# Design review of a minibinder against a Rhodocyclaceae acetyltransferase and amidohydrolase

The target is an acetyltransferase and amidohydrolase from a Rhodocyclaceae bacterium, possibly a single domain of it.

Target sequence: MIRLRPLRAEDGLAIHGWPAYPPEFNELDYALREEGWIAEFQDQPGTRLYAVEQGDELAALAILAGTGTDEAEFRLALHPERLGRGLGGVVAARVLEVGFGAIGLGRIHLVVRKNNERAIRLYRRLGFVLQGECRQTVNHQATDFFVMDVLRPDWARTCGLTPR

Starting binder sequence: MNSKDEIELTVIQRYDKKEKTNSYDIYSKDGELLAEWKFFNKLPHAFASFKYEGWTVNLILEPSEEPIQEHKVKVVKGKTARVSN

A model of the two together, with the target as the first chain:
Amino acid sequence: MIRLRPLRAEDGLAIHGWPAYPPEFNELDYALREEGWIAEFQDQPGTRLYAVEQGDELAALAILAGTGTDEAEFRLALHPERLGRGLGGVVAARVLEVGFGAIGLGRIHLVVRKNNERAIRLYRRLGFVLQGECRQTVNHQATDFFVMDVLRPDWARTCGLTPR
Amino acid sequence: MNSKDEIELTVIQRYDKKEKTNSYDIYSKDGELLAEWKFFNKLPHAFASFKYEGWTVNLILEPSEEPIQEHKVKVVKGKTARVSN
Repeated sequence: MIRLRPLRAEDGLAIHGWPAYPPEFNELDYALREEGWIAEFQDQPGTRLYAVEQGDELAALAILAGTGTDEAEFRLALHPERLGRGLGGVVAARVLEVGFGAIGLGRIHLVVRKNNERAIRLYRRLGFVLQGECRQTVNHQATDFFVMDVLRPDWARTCGLTPR
Repeated sequence: MNSKDEIELTVIQRYDKKEKTNSYDIYSKDGELLAEWKFFNKLPHAFASFKYEGWTVNLILEPSEEPIQEHKVKVVKGKTARVSN
């Protein structure tokens, strides 16, 4: 059972104390630093930062960063010790439910490293489709990403939900 | 507004008729390549985001079938800028 709630200041402190990520996720060590995602997004209008709890424990950080009238960019960082257990799919599905349902977004998009085959497969199962690609510098290295998105009607069809 | 709160970018937009894609090469005012984005030309717009000088640059990119276009774009810190002519 997971629960999303608004991120609080003390969650940021707890996240800074998380163990280092394994190499295949080491961009999250950079993304979760003091000058990372939380600092970047915490004061941006139309952006929502969520603490994800599993039981009573902080299990992930999820972000829906507003990028247009009815669209947002999705970012996710699982606690390092909770990787590889299917939690990413559960959290992503819940975030999509919140974004498309409670918030009423029409489109959710993300970037994902081209070599992250597990995440790409996960996002395809959730209804994301390839829309493009980009090259950006992460932790001082040029890194290649796929750009993927999902529209509300397509998400509803793929996840077995009835469109409203 | 001082230079810390605003930057100017040059965006070179190209259309590849074979792939049906738009590409966007994004340069600083000093000519440094900052980011490269490419999208299929079926969306009404696309979103590009990248880090530069300690803050996130957010751009709304509109598709075009023109072979090549140059855009001068002013981006205010914390604001999304639209790339269009």

All structures and changes in binding described here are computed predictions, not laboratory measurements.

1. The first candidate combines E36K in the binder's third strand with K51Q in its fourth, and is predicted to leave binding about the same. K36 keeps the backbone hydrogen bond to target R135 but no longer rests against that residue. Position 51 trades a faint contact with target E35 for faint ones with target E40 and Q136, while binder S49 and F50 pick up contacts nearby. The charge reversal may be tolerated because the backbone pairing survives. The starting sequence remains the working design.

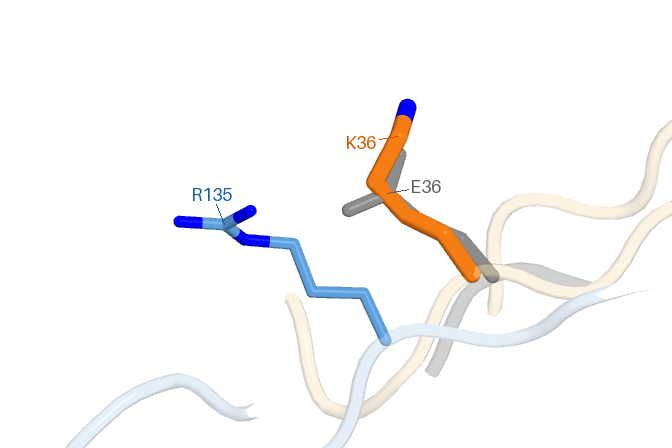
E36K is shown beside target R135, with the old side chain gray, the new one orange and the target blue. Throughout, dashed lines are the polar contacts of just the one model drawn; some don't hold up in repeat predictions, and the text doesn't count them.

2. F39Y, in the third strand, makes no appreciable difference to predicted binding. The phenylalanine lies against target V147, and the tyrosine holds that contact while also reaching target Q131. Binder S49 and F50 gain contacts with target Q136. Either ring seems to serve here, and the mutation is not kept.

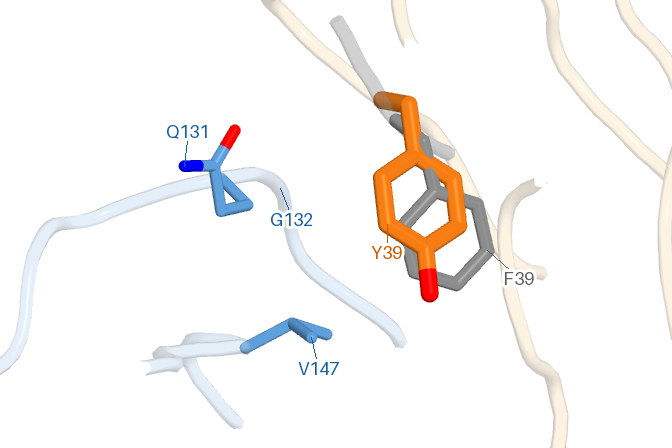
F39Y is shown with target Q131, G132 and V147.

3. With A35I, earlier in the same strand, predicted binding is essentially unchanged. Alanine only grazes target R135, whereas the larger isoleucine settles against target Q136. Meanwhile binder K38 loses its packing with target E133, and binder H45 its hydrogen bond to target E71. The gain and losses may cancel, and A35 stays.

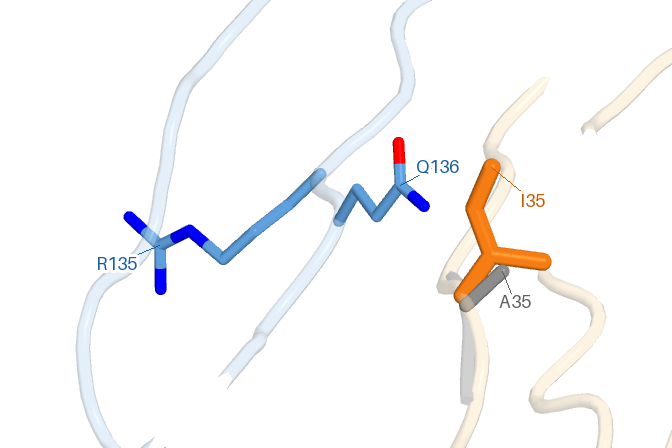
A35I is shown with target R135 and Q136.

4. F40A, in the loop after the third strand, is predicted to impair binding. Both residues form a backbone hydrogen bond with target Q131, but only phenylalanine also presses against it. Since that bond persists, the cost probably comes from uncovering the surface beneath the ring. The working design retains F40.

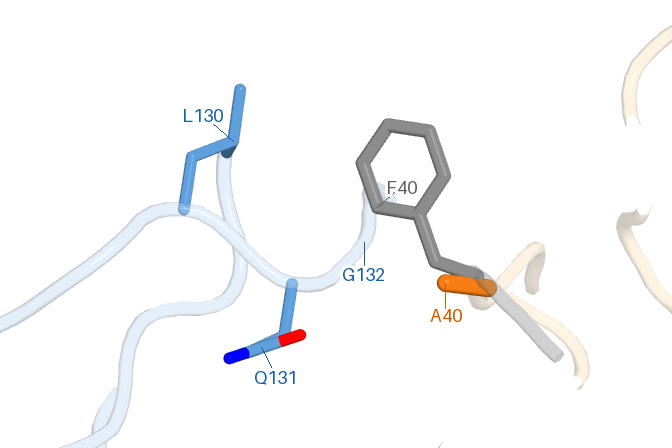
F40A is shown with target L130, Q131 and G132.

5. T56I, in the fifth strand, is predicted to improve binding. Threonine touches and hydrogen-bonds to E40 in a target helix. Isoleucine gives up the bond but contacts both target E40 and F41, and a nonpolar side chain plausibly suits that aromatic neighbor better than a hydroxyl does. Elsewhere, binder H45 gains a backbone hydrogen bond to target R107 and binder F47 extends onto target G68 and E71, though binder K38 loses its packing with target E133. This candidate becomes the working design.

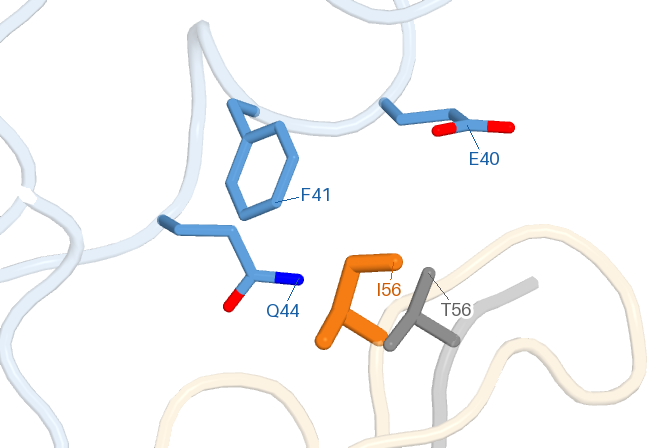
T56I is shown with target E40, F41 and Q44.

6. Together, the fourth-strand mutations F47L and S49K are predicted to impair binding. F47 spans target T67, G68, E71, R107 and H109, of which leucine reaches only E71 and H109. Position 49 loses a backbone hydrogen bond to target Q136, and the lysine lies against target F41 and E73 instead. The smaller footprint at 47 is a plausible cause, but the pair does not separate the two effects. Neither mutation is carried forward.

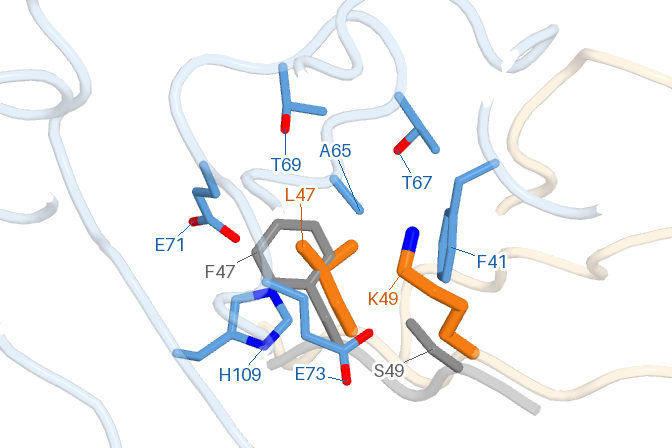
F47L and S49K are shown with target residues including F41, T67, E71, E73 and H109.

7. Shortening a third-strand side chain with E36D is predicted to impair binding. Aspartate keeps the backbone bond to target R135 but loses glutamate's packing there, while binder K38 regains its packing with target E133. Lysine at 36 loses the same contact in candidate 1 without an evident penalty, so that loss is an incomplete explanation. Aspartate's low preference for strands may contribute. E36 stays.

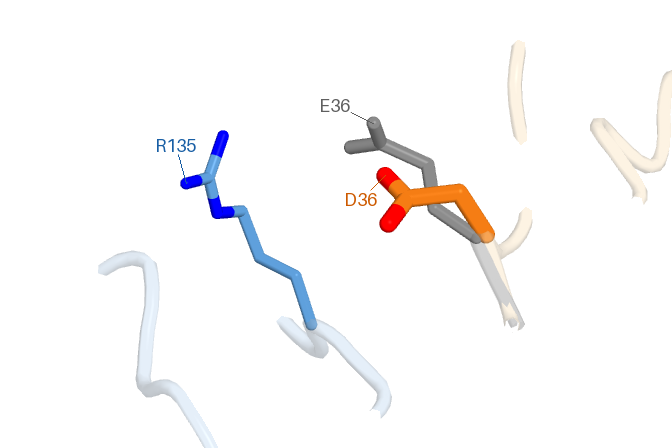
E36D is shown beside target R135.

8. K38A in the third strand and F40I in the following loop are predicted to impair binding severely as a pair. Their backbone bonds to target E133 and Q131 persist, but isoleucine does not reproduce the ring's fit against Q131. Binder H45 and F47 also lose their contacts with target R107. The result agrees with F40A in suggesting a need for the ring, although the share due to K38A is unknown. Both mutations are dropped.

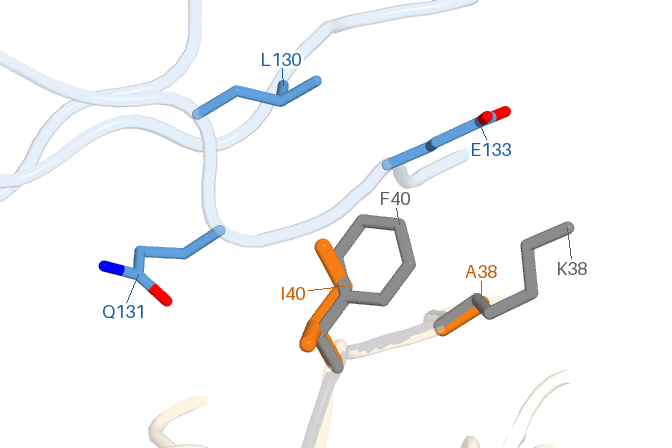
K38A and F40I are shown with target L130, Q131 and E133.

9. W37Y, in the third strand, is predicted to improve binding. Tryptophan contacts target V111, C134 and V147. Tyrosine keeps only C134 from that group and adds a hydrogen bond to target Q136. A smaller ring with a polar tip may be the better match for a site where nonpolar surface borders a glutamine, even though it covers less. Y37 joins I56 in the working design.

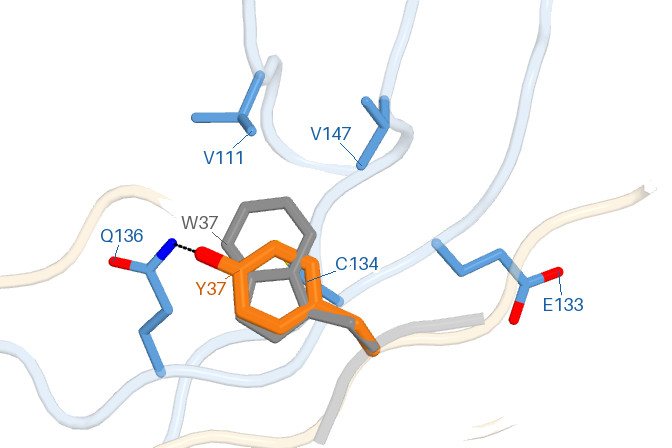
W37Y is shown with target V111, E133, C134, Q136 and V147.

10. The fourth-strand mutation F47K is predicted to impair binding greatly. Of the target patch under the ring, formed by T67, G68, E71, R107 and H109, lysine touches only T67. Binder L43 also loses target R107, and binder T80 loses target T67. A flexible, charged chain is probably a poor substitute for a broad, flat ring, even with an acidic residue close by. The working design keeps F47.

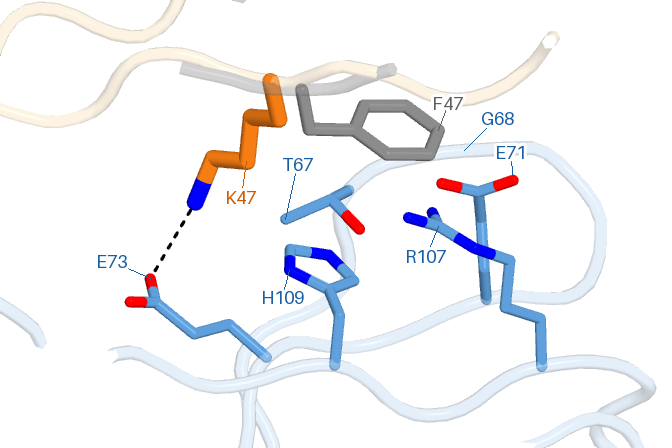
F47K is shown with target T67, G68, E71, E73, R107 and H109.

11. A candidate carrying E36D in the third strand and I56A in the fifth is predicted to impair binding. D36 again retains only the backbone bond to target R135, and A56 touches target E40 but falls short of F41. Binder A35, F40 and N41 gain contacts, while binder L43 and F47 lose some. E36D is already unfavorable alone, so the cost of trimming I56 cannot be read from this pair. Neither is adopted.

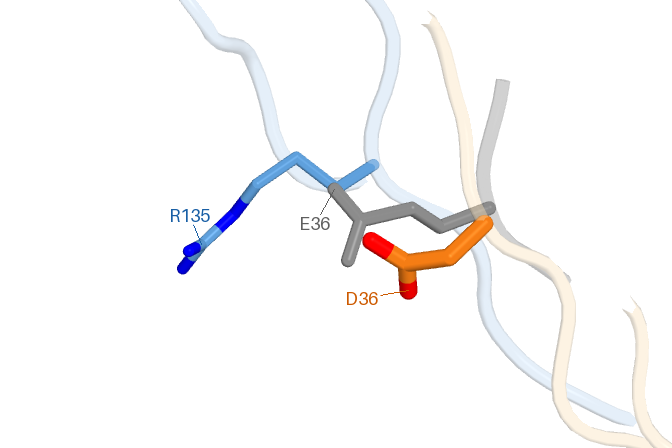
E36D is shown next to target R135.

12. F47Q, in the fourth strand, is predicted to impair binding by a wide margin. Glutamine touches and hydrogen-bonds to target T67 and H109, but abandons target G68, E71 and R107. Binder L43 and H45 lose their contacts with R107 as well, and gains at binder F40 and N41 do not compensate. Taken with the leucine and lysine variants, this suggests that aromatic coverage matters more here than added hydrogen bonds. F47 is retained.

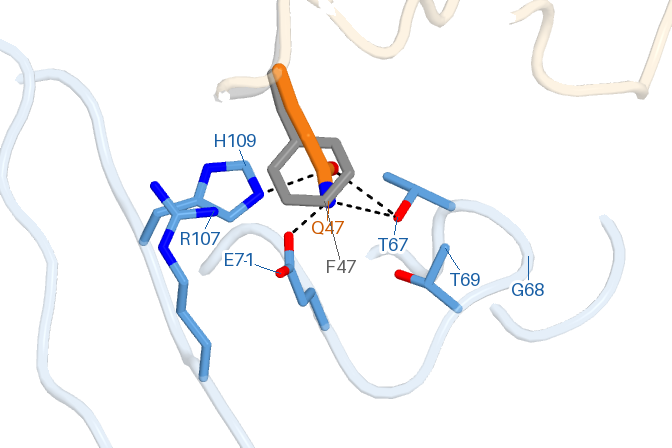
F47Q is shown with target T67, G68, T69, E71, R107 and H109.

13. Predicted binding holds steady with K38Y in the third strand. Lysine and tyrosine both engage target E133 through a backbone hydrogen bond, which may explain why such different side chains are interchangeable. Nearby, binder L43 shifts from target R107 to Q131. The working design is unchanged.

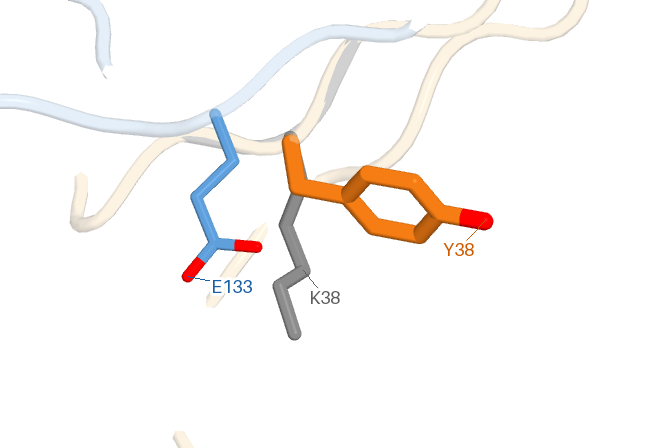
K38Y is shown beside target E133.

14. Y37E, in the third strand, is predicted to impair binding sharply. Tyrosine sits against target C134 and hydrogen-bonds to target Q136, but the glutamate variant cannot be placed reliably, so there are no new contacts to interpret. One possibility is that a site accepting tryptophan or tyrosine disfavors a charged, nonaromatic residue. Y37 stays.

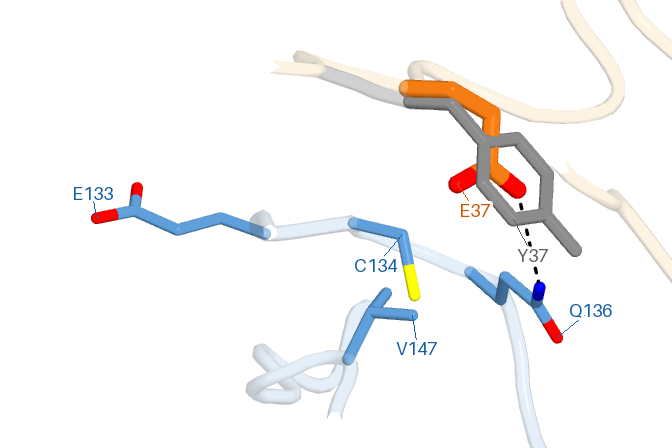
Y37E is shown with target E133, C134, Q136 and V147.

15. A46V, in the fourth strand, is predicted to have little effect on binding. Alanine and valine each merely brush target R107, so the extra bulk appears to find nothing to engage. Binder L43 gains contact with target Q131, and binder S49 loses a hydrogen bond to target E73. The mutation is set aside.

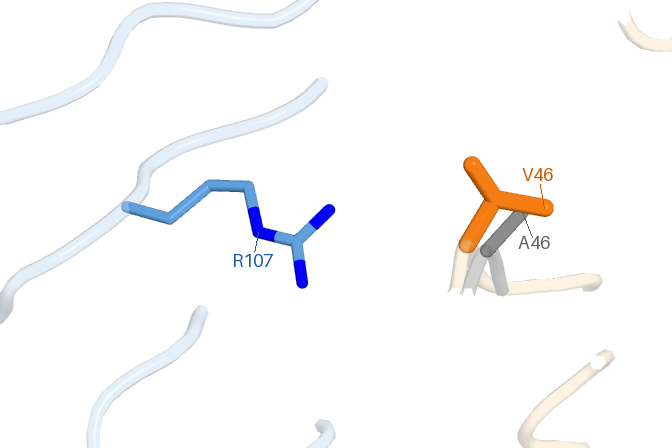
A46V is shown beside target R107.

16. G54H, in the loop before the fifth strand, is predicted to impair binding. Glycine has only marginal contact with target E40, and histidine is similarly peripheral to target E35 and E40. Farther off, binder F40 loses contact with target L130. The local contacts do not explain the result, though the loop may need a backbone shape that glycine adopts more easily. G54 is kept.

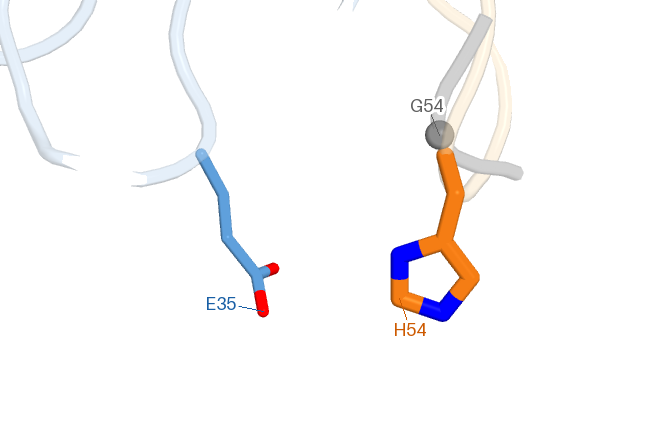
G54H is shown near target E35.

17. In the fourth strand, K51V is predicted to impair binding severely. In the working design K51 lies along target E40 and forms a salt bridge with it, whereas valine can only touch it. Binder F40, L43 and F47 lose contacts with target Q131, R107 and G68, respectively, and L43 moves onto Q131. The missing charge pair is a likely cause. That would also fit the tolerance of K51Q in candidate 1, since K51 lacks this bridge in the starting design. The lysine stays.

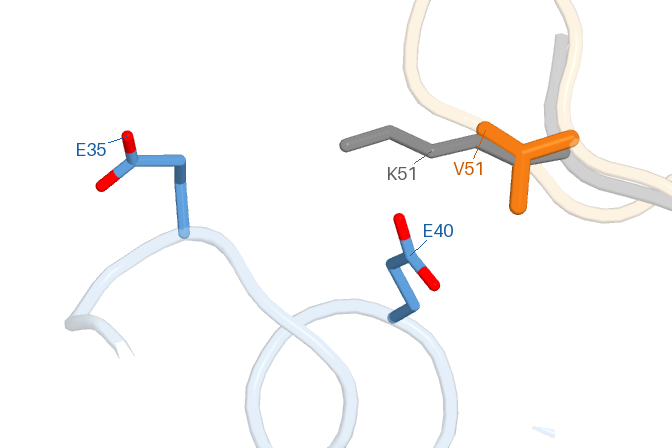
K51V is shown with target E35 and E40.

18. S23T in the second strand, combined with H45Y in the loop before the fourth, is predicted to improve binding. Neither residue at 23 makes lasting contact with the target. Y45 preserves histidine's backbone hydrogen bond to target R107, and additionally rests against target E71 and hydrogen-bonds to it. Binder F39 gains target G132, binder L43 moves from target R107 to Q131, and binder S49 loses its bond to target E73. Tyrosine's longer reach is the likelier source of the gain, but neither mutation is tested alone. Both enter the working design.

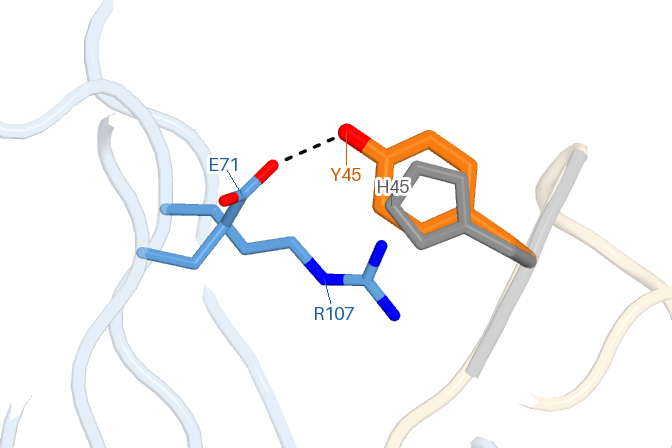
H45Y is shown with target E71 and R107.

The best design overall is candidate 18, which carries S23T, W37Y, H45Y and T56I. It is predicted to bind far better than the starting design, and its interface is modelled with confidence.

Final binder sequence: MNSKDEIELTVIQRYDKKEKTNTYDIYSKDGELLAEYKFFNKLPYAFASFKYEGWIVNLILEPSEEPIQEHKVKVVKGKTARVSN

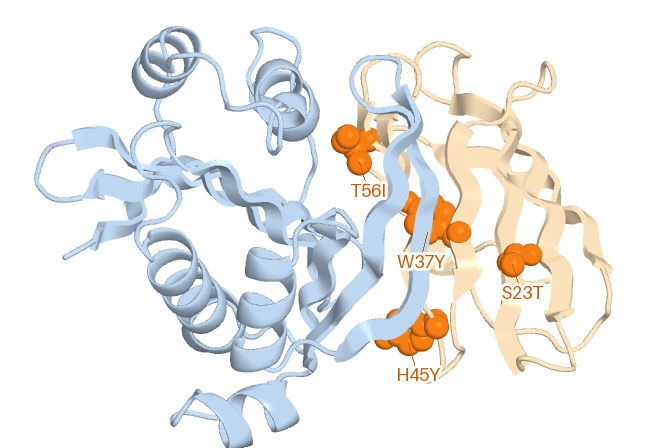
The final complex is shown with the target pale blue, the binder pale orange and the side chains that differ from the start as orange spheres.

Against this target, the predictions favor a binder that pairs its backbone with the target strand at R135, E133 and Q131, through binder positions 36, 38 and 40. Position 38 accepts lysine or tyrosine, and 36 does better with glutamate than aspartate. Aromatic side chains accompany this pairing: tyrosine at 37 for target C134 and Q136, phenylalanine or tyrosine at 39 for target V147, and phenylalanine at 40 over target L130 to G132.

Beyond that strand, the predictions favor binder F47 spread across target T67, G68, E71, R107 and H109, probably helped by a tyrosine at 45 that bonds to target E71. At the target helix, they favor a lysine at binder position 51 to pair with E40, and a nonpolar residue such as isoleucine at 56 to reach F41.

The changes to avoid, on these predictions, are lysine or glutamine at binder position 47, glutamate at 37, removal of the ring at 40, loss of the salt bridge at 51, aspartate at 36 and histidine in place of G54. Extra bulk at binder positions 35 and 46 brings no predicted benefit.